# Shaping a nanobody against an ArsR-family regulator

The target is a DNA-binding transcriptional regulator of the ArsR family from Micrococcales, possibly just one domain of it. The binding site combines a helix end and its adjoining loop with a neighbouring, mostly helical surface.

Target sequence: MIWSQSGKTREIDLQVRTLAHPGRSELRLDAVLSALSDPVRRQIVSQLADVPGEQACSAFQLPVSKSTSTHHFRVLREAGVIEQHYRGTAILNSLRAADLEAQFPGLLRAVLQAAIKEASATATAARPQAGQLNAEV

Starting nanobody: QVQLAETGGGLVQPGGARTLSCAASESFPGLIAMGWYRQAPGKPRELVAEIFGRQITYYGDSLKGRFTISRDNAANTVNLQMNNLAPEDTALYYCNAETLEGDELRDYWGQGTQVTVSS

Computed backbone of the complex, before any changes:
Amino acid sequence: MIWSQSGKTREIDLQVRTLAHPGRSELRLDAVLSALSDPVRRQIVSQLADVPGEQACSAFQLPVSKSTSTHHFRVLREAGVIEQHYRGTAILNSLRAADLEAQFPGLLRAVLQAAIKEASATATAARPQAGQLNAEV
Amino acid sequence: QVQLAETGGGLVQPGGARTLSCAASESFPGLIAMGWYRQAPGKPRELVAEIFGRQITYYGDSLKGRFTISRDNAANTVNLQMNNLAPEDTALYYCNAETLEGDELRDYWGQGTQVTVSS
Repeated sequence: MIWSQSGKTREIDLQVRTLAHPGRSELRLDAVLSALSDPVRRQIVSQLADVPGEQACSAFQLPVSKSTSTHHFRVLREAGVIEQHYRGTAILNSLRAADLEAQFPGLLRAVLQAAIKEASATATAARPQAGQLNAEV
Repeated sequence: QVQLAETGGGLVQPGGARTLSCAASESFPGLIAMGWYRQAPGKPRELVAEIFGRQITYYGDSLKGRFTISRDNAANTVNLQMNNLAPEDTALYYCNAETLEGDELRDYWGQGTQVTVSS
């Protein structure tokens, strides 16, 4: 970005402001596992895994307050599970799948598969068999 | 019932490229992953590539970065771009889909498409 434009130094600072991320070689297993130990954070990561590209924080329907959501995204970013950057006033999120696979082959896949199975079992238990449960043929 | 259909096989010259596609006949409720396996005569079936969700990819060790898996926006099609093909890549290539249906993980397999690299 060229900064010779009409005195917008503070707005340009805001637009070039970056969020801290560990590099690929700095990813730590303890940090990644800790970041993925929370069901809300696994929900965030699962949604990112199922959509190519970036998603704004507002694209997530999470069962927590906005301030708690911000904390969860920060934990994922600082562990290196997601990448965040500013686009105007929004923060866009993407999954660092290639970095995680390079450092911990198979880890993300195994965790997310288990999380999906856990969420499905919880949904099934919350809806015991009723007359509306039909065969899937 | 869901069926997987592979396309894109055939004869290829060494050093050539080819894209395999796999389409599901309908949406998979509970789809977790799609991928490609291959089997050469007299050898066990081996993983070629897998995509979990839409972007978590996993590749078999023997591919040396020559292959790329992707899913298109329709979510029912997975593609395998194969570059710099060699005779050792000659095999029957199978599409696979893994689903979670209730508590059960299930695998669906295509019939396979032959890729033959001339020697």

All structures here are modelled, and every verdict on binding is a prediction drawn from them rather than a measurement. Residues are numbered sequentially along each chain, not by an antibody scheme.

At the outset, the nanobody's second binding loop, CDR2, lies against the helix end at target Ala49 and Asp50 and reaches the helix carrying Arg109, Leu112, Gln113 and Ile116. CDR3 meets that helix too, and binder Glu50 and Glu98 form salt bridges with target Arg109. Each step makes one swap in the template, meaning the best design so far, and is judged against it.

## Around the target's Arg109 helix

What does Ala33Glu do in CDR1? Predicted affinity falls. Binder Ala33 only grazes target Arg109, and a glutamate might seem a natural partner for that positive charge, yet the variant cannot be placed reliably on the target. With binder Glu50 and Glu98 already engaging the arginine, another acid may bring crowding or repulsion.

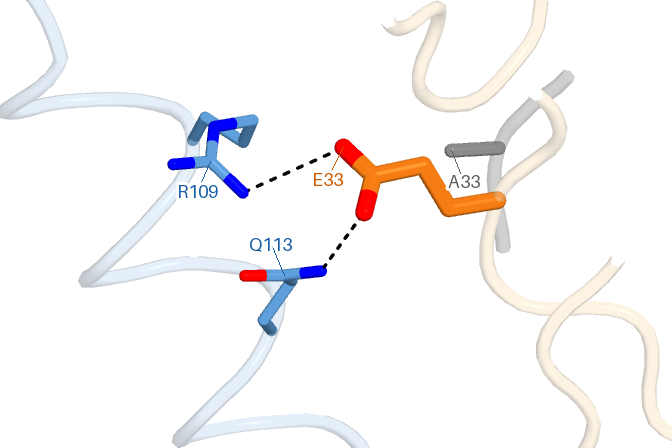
Ala33Glu near target Arg109 and Gln113, with the old side chain in gray, the new one in orange and target residues in blue. Here and below, any dashes link polar atoms that lie close in one sampled model; the description keeps to bonds found in a majority of the models.

How does Phe52Leu fare in CDR2? It ranks far lower. The phenylalanine rests against target Arg109, Leu112, Gln113 and Ile116, whereas the leucine variant has no dependable binding geometry. Leucine is also hydrophobic, but probably cannot cover what the broad ring does.

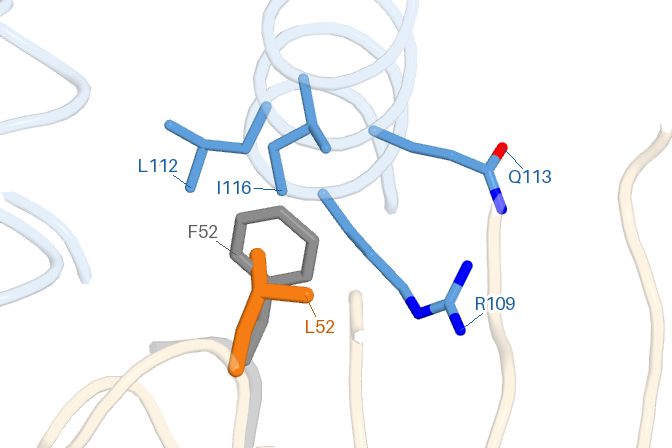
Phe52Leu beside target Arg109, Leu112, Gln113 and Ile116.

And what of Phe52Ile? Predicted affinity is lower than the template's, so Phe52 stays. Isoleucine branches near the backbone and may be poorly shaped to span the ring's patch of helix, although the complex is too uncertain to show its contacts.

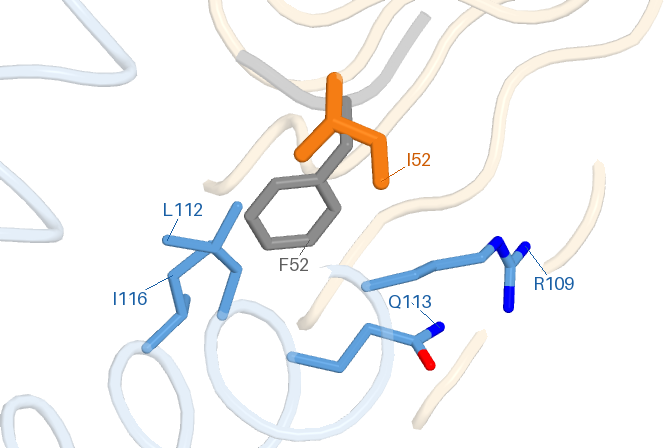
Phe52Ile with target Arg109, Leu112, Gln113 and Ile116.

## The helix end at target Ala49 and Asp50

What happens when Gly53Ser adds a side chain in CDR2? The modelled interface improves, and this becomes the template. Glycine hardly reaches target Ala49 and Asp50, while serine sits against Ala49 and hydrogen-bonds to its backbone and to Asp50. Helix ends often expose backbone groups that suit a small hydroxyl. Binder Gln55 also gains hydrogen bonds to the backbone of target Ala49 and Gly53, plus contact with Pro52, suggesting a better-seated loop.

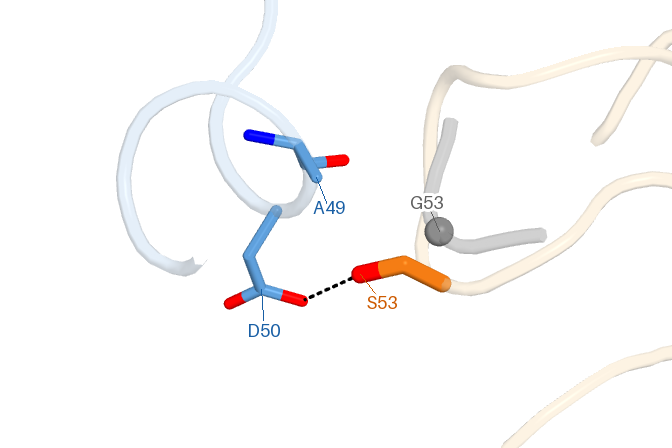
Gly53Ser next to target Ala49 and Asp50.

## Along the Arg109 helix and its flanks

Turning to CDR3, where does Leu105Asn rank? Lower than the template. Leucine leans on target Gln113, but asparagine only brushes Gln113 and Lys117. Binder Ile32 picks up contact with Gln113, apparently too little to offset the lost nonpolar packing.

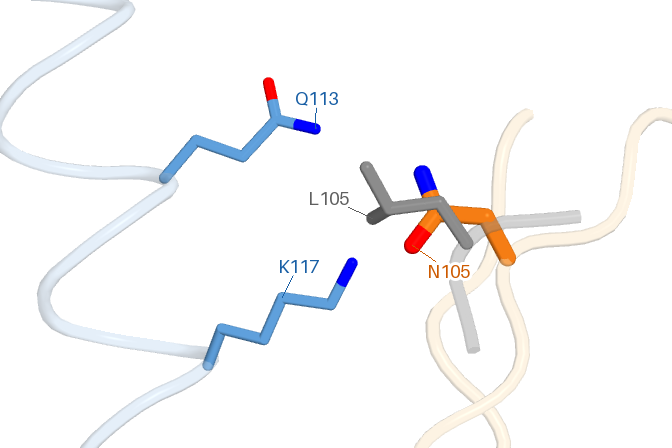
Leu105Asn beside target Gln113 and Lys117.

Does Tyr58His in CDR2 make a difference? Predicted affinity is about the same, and the template keeps Tyr58. Tyrosine contacts target Glu101 and Arg109 and hydrogen-bonds to the Arg109 backbone; histidine hydrogen-bonds to Glu101 and lies against it and Gly106. The nanobody shifts, and its Gln55 loses the recently gained contacts, while binder Ser53 bonds to the target's Asp50 backbone and binder Asp103 meets target Ala121. Gains and losses may cancel.

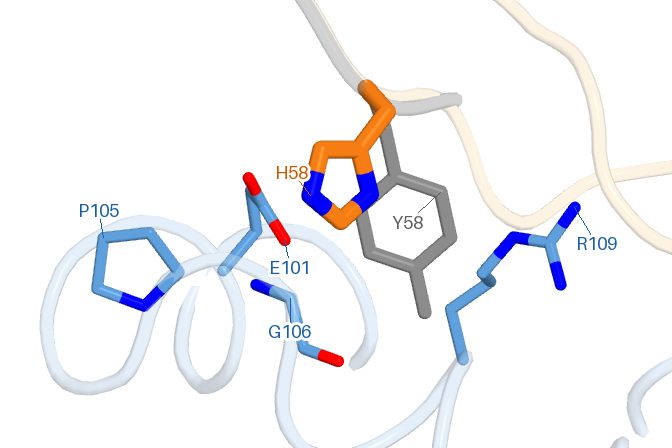
Tyr58His with target Glu101, Pro105, Gly106 and Arg109, the old binder overlaid on the new pose.

What follows from Phe52Ser? The modelled interface deteriorates sharply. No trustworthy placement emerges, plausibly because a small polar group cannot replace the ring's packing on target Arg109, Leu112, Gln113 and Ile116.

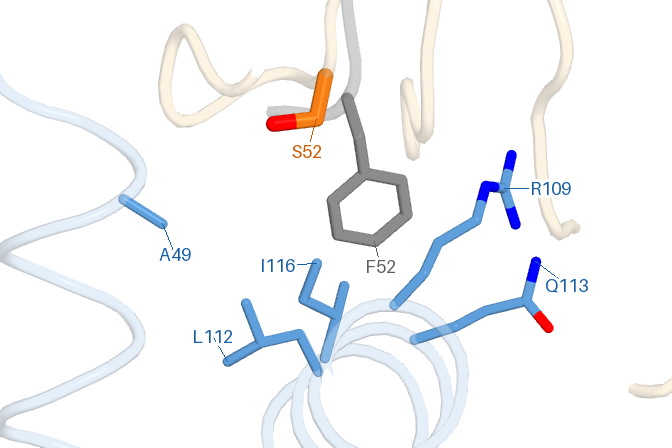
Phe52Ser overlaid on the earlier design's pose, with target Ala49, Arg109, Leu112, Gln113 and Ile116.

How does the design respond to Leu105Phe? Predicted affinity rises, and Phe105 joins Ser53 in the template. Where leucine packs against target Gln113, the ring extends to Lys117 as well, and the backbone of binder Asp103 gains a hydrogen bond to that lysine. Glutamine and lysine have polar tips but hydrocarbon stems, which probably offer the ring a resting surface.

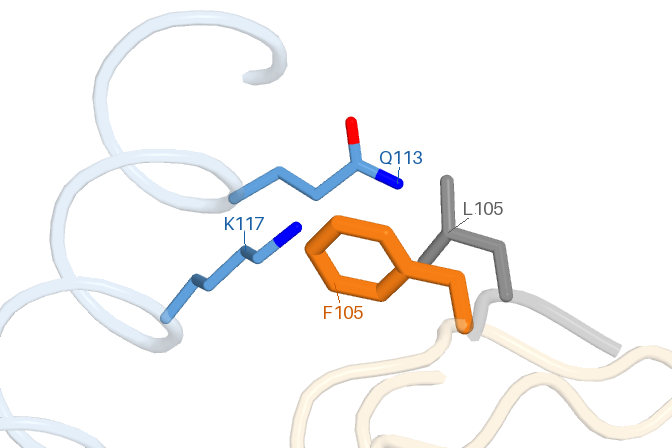
Leu105Phe alongside target Gln113 and Lys117.

## The CDR1 side of the interface

What comes of Met34Asn? The ranking hardly moves, and the swap is not kept. Neither side chain makes lasting contact with the target, which may explain why such different chemistry matters so little.

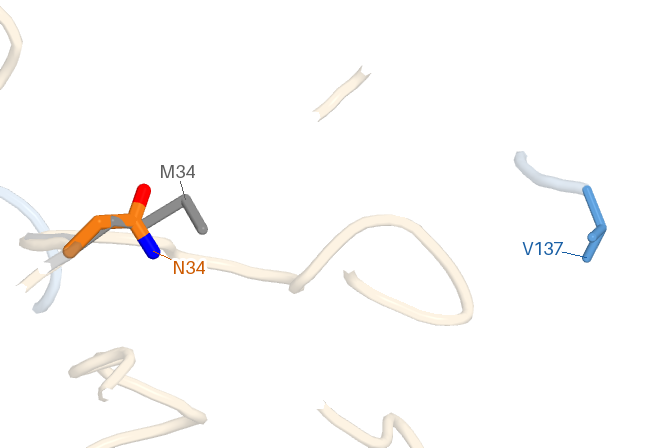
Met34Asn shown with target Val137.

What about Ile32Val, in the same loop? Predicted affinity stays roughly level, so the template retains Ile32. Both branched hydrophobic residues rest on target Ile116, and isoleucine's extra carbon seems to add little.

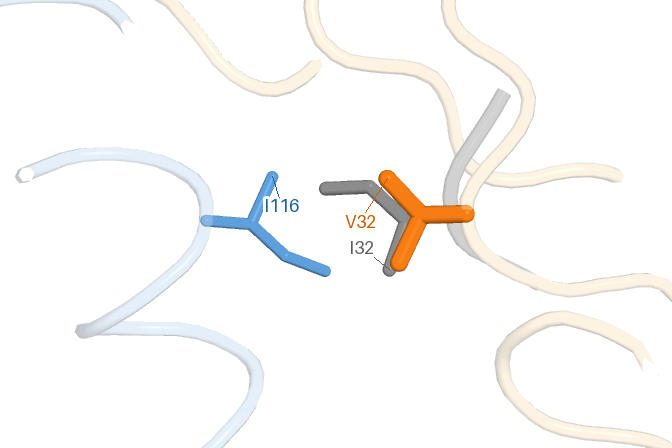
Ile32Val next to target Ile116.

## The CDR2 turn and the target's helix end

Where does Gln55Ala leave the design? It ranks higher, and Ala55 is carried forward. Glutamine hydrogen-bonds to the backbone of target Leu48 and Val51 and touches Ala49 and Pro52. Alanine gives up those bonds, but nestles against Ala49, Val51 and Pro52 and makes a main-chain hydrogen bond with Ala49. A close nonpolar fit may be worth more here than bonds that require a flexible side chain to shed water and hold still.

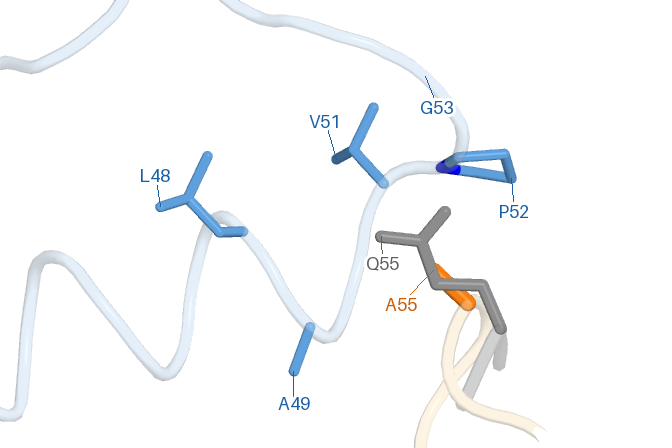
Gln55Ala among target Leu48, Ala49, Val51, Pro52 and Gly53.

What is the effect of Ser53Phe? Predicted affinity falls, and serine remains. The ring spreads over target Ser46, Ala49, Asp50, Leu112 and Ile116, but serine's hydrogen bonds to Ala49 and Asp50 disappear. Binder Ile56 gains contact with target Ala97, while binder Ile32 loses target Ile116. Wider contact seems a poor trade for the polar match at the helix end.

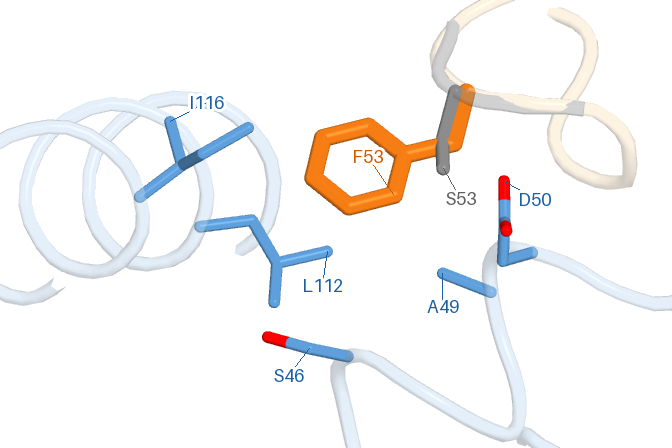
Ser53Phe with target Ser46, Ala49, Asp50, Leu112 and Ile116.

## The binder residues surrounding target Arg109

With Ser53, Ala55 and Phe105 in place, how does Phe52Leu compare now? Predicted affinity is again far lower. This time the contacts can be read: phenylalanine covers target Arg109, Leu112 and Gln113, while leucine misses Gln113. Binder Ala55 also loses its packing against target Ala49, as does binder Tyr58 against Arg109, suggesting that the ring helps seat the whole loop.

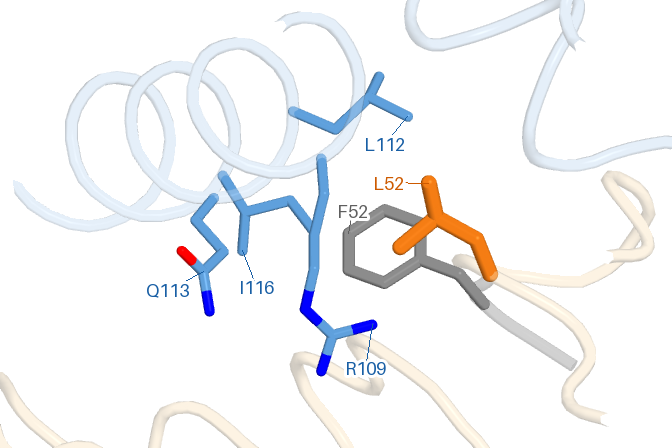
Phe52Leu in the updated template, with target Arg109, Leu112, Gln113 and Ile116.

What does Ala33Tyr bring to CDR1? The modelled interface deteriorates greatly. Tyrosine presses on target Arg109, which alanine scarcely reaches, but binder Glu98 loses its salt bridge to that arginine, and binder Ser53 loses its bond to the target's Ala49 backbone. As glutamate may have done here, the larger residue seems to disturb an arrangement with little spare room.

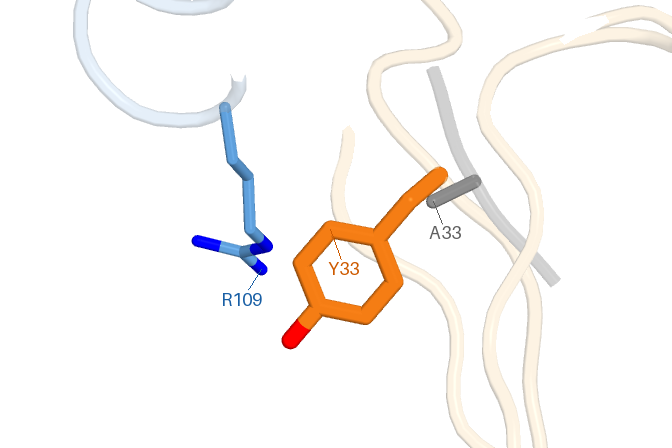
Ala33Tyr beside target Arg109.

How does a negative charge, introduced by Phe52Glu, play out? Predicted affinity falls steeply. Glutamate could in principle pair with target Arg109, but the variant finds no convincing position on the target. Losing the ring's packing against Arg109, Leu112 and Gln113 is a likely cause, in keeping with the other swaps at this position.

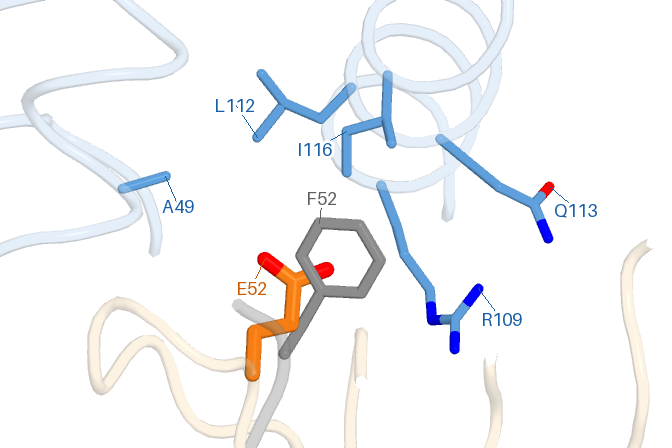
Phe52Glu overlaid on the earlier design's pose, with target Ala49, Arg109, Leu112, Gln113 and Ile116.

What happens when Tyr58Phe removes a hydroxyl? The design ranks about the same, and this step leaves the template unchanged. Phenylalanine keeps tyrosine's contacts with target Glu101 and Arg109 and adds Leu108, while binder Ala55 loses its packing on target Ala49. The hydroxyl appears dispensable.

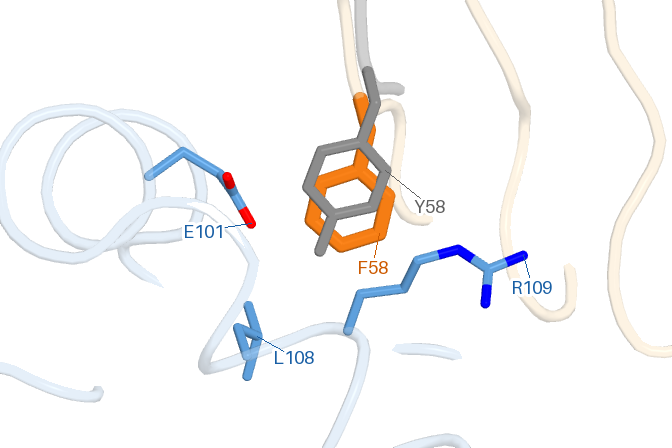
Tyr58Phe with target Glu101, Leu108 and Arg109.

## The interface as a whole

The best design carries Gly53Ser, Gln55Ala and Leu105Phe. It ranks far higher than the starting nanobody, and its interface is predicted with confidence.

Final sequence: QVQLAETGGGLVQPGGARTLSCAASESFPGLIAMGWYRQAPGKPRELVAEIFSRAITYYGDSLKGRFTISRDNAANTVNLQMNNLAPEDTALYYCNAETLEGDEFRDYWGQGTQVTVSS

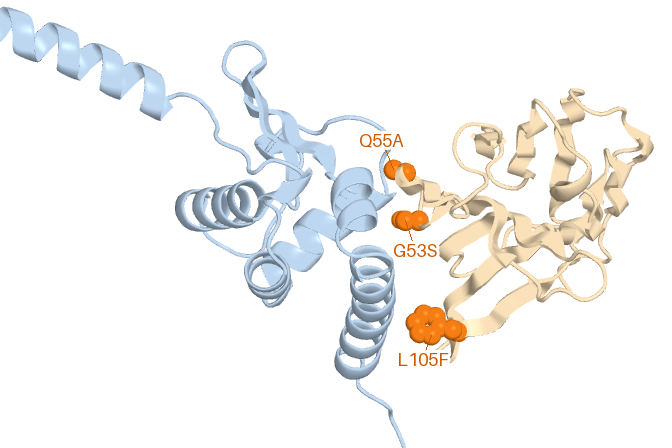
The final complex, with the target in pale blue, the binder in pale orange and side chains that differ from the start as orange spheres.

Along the target's Arg109 helix, the predictions favor aromatic packing supported by charge pairing. Binder Phe52 outranks every replacement tried, and Phe105 covers target Gln113 and Lys117. Binder Glu50 and Glu98 pair with Arg109, and binder Leu100 rests on target Ile116 and Lys117, though no swap tests these binder residues directly.

At the helix end, the predictions favor small residues close to the target backbone: serine at binder position 53 for hydrogen bonds, and alanine at 55 for a snug nonpolar fit. There is more freedom at binder position 58, where tyrosine, histidine and phenylalanine rank alike, while 32 accepts valine and 34 accepts asparagine.

The changes to avoid, on these predictions, are giving up the ring at binder position 52, putting an acid or a bulky ring at 33, filling 53 with a large hydrophobe, and placing a short polar residue at 105.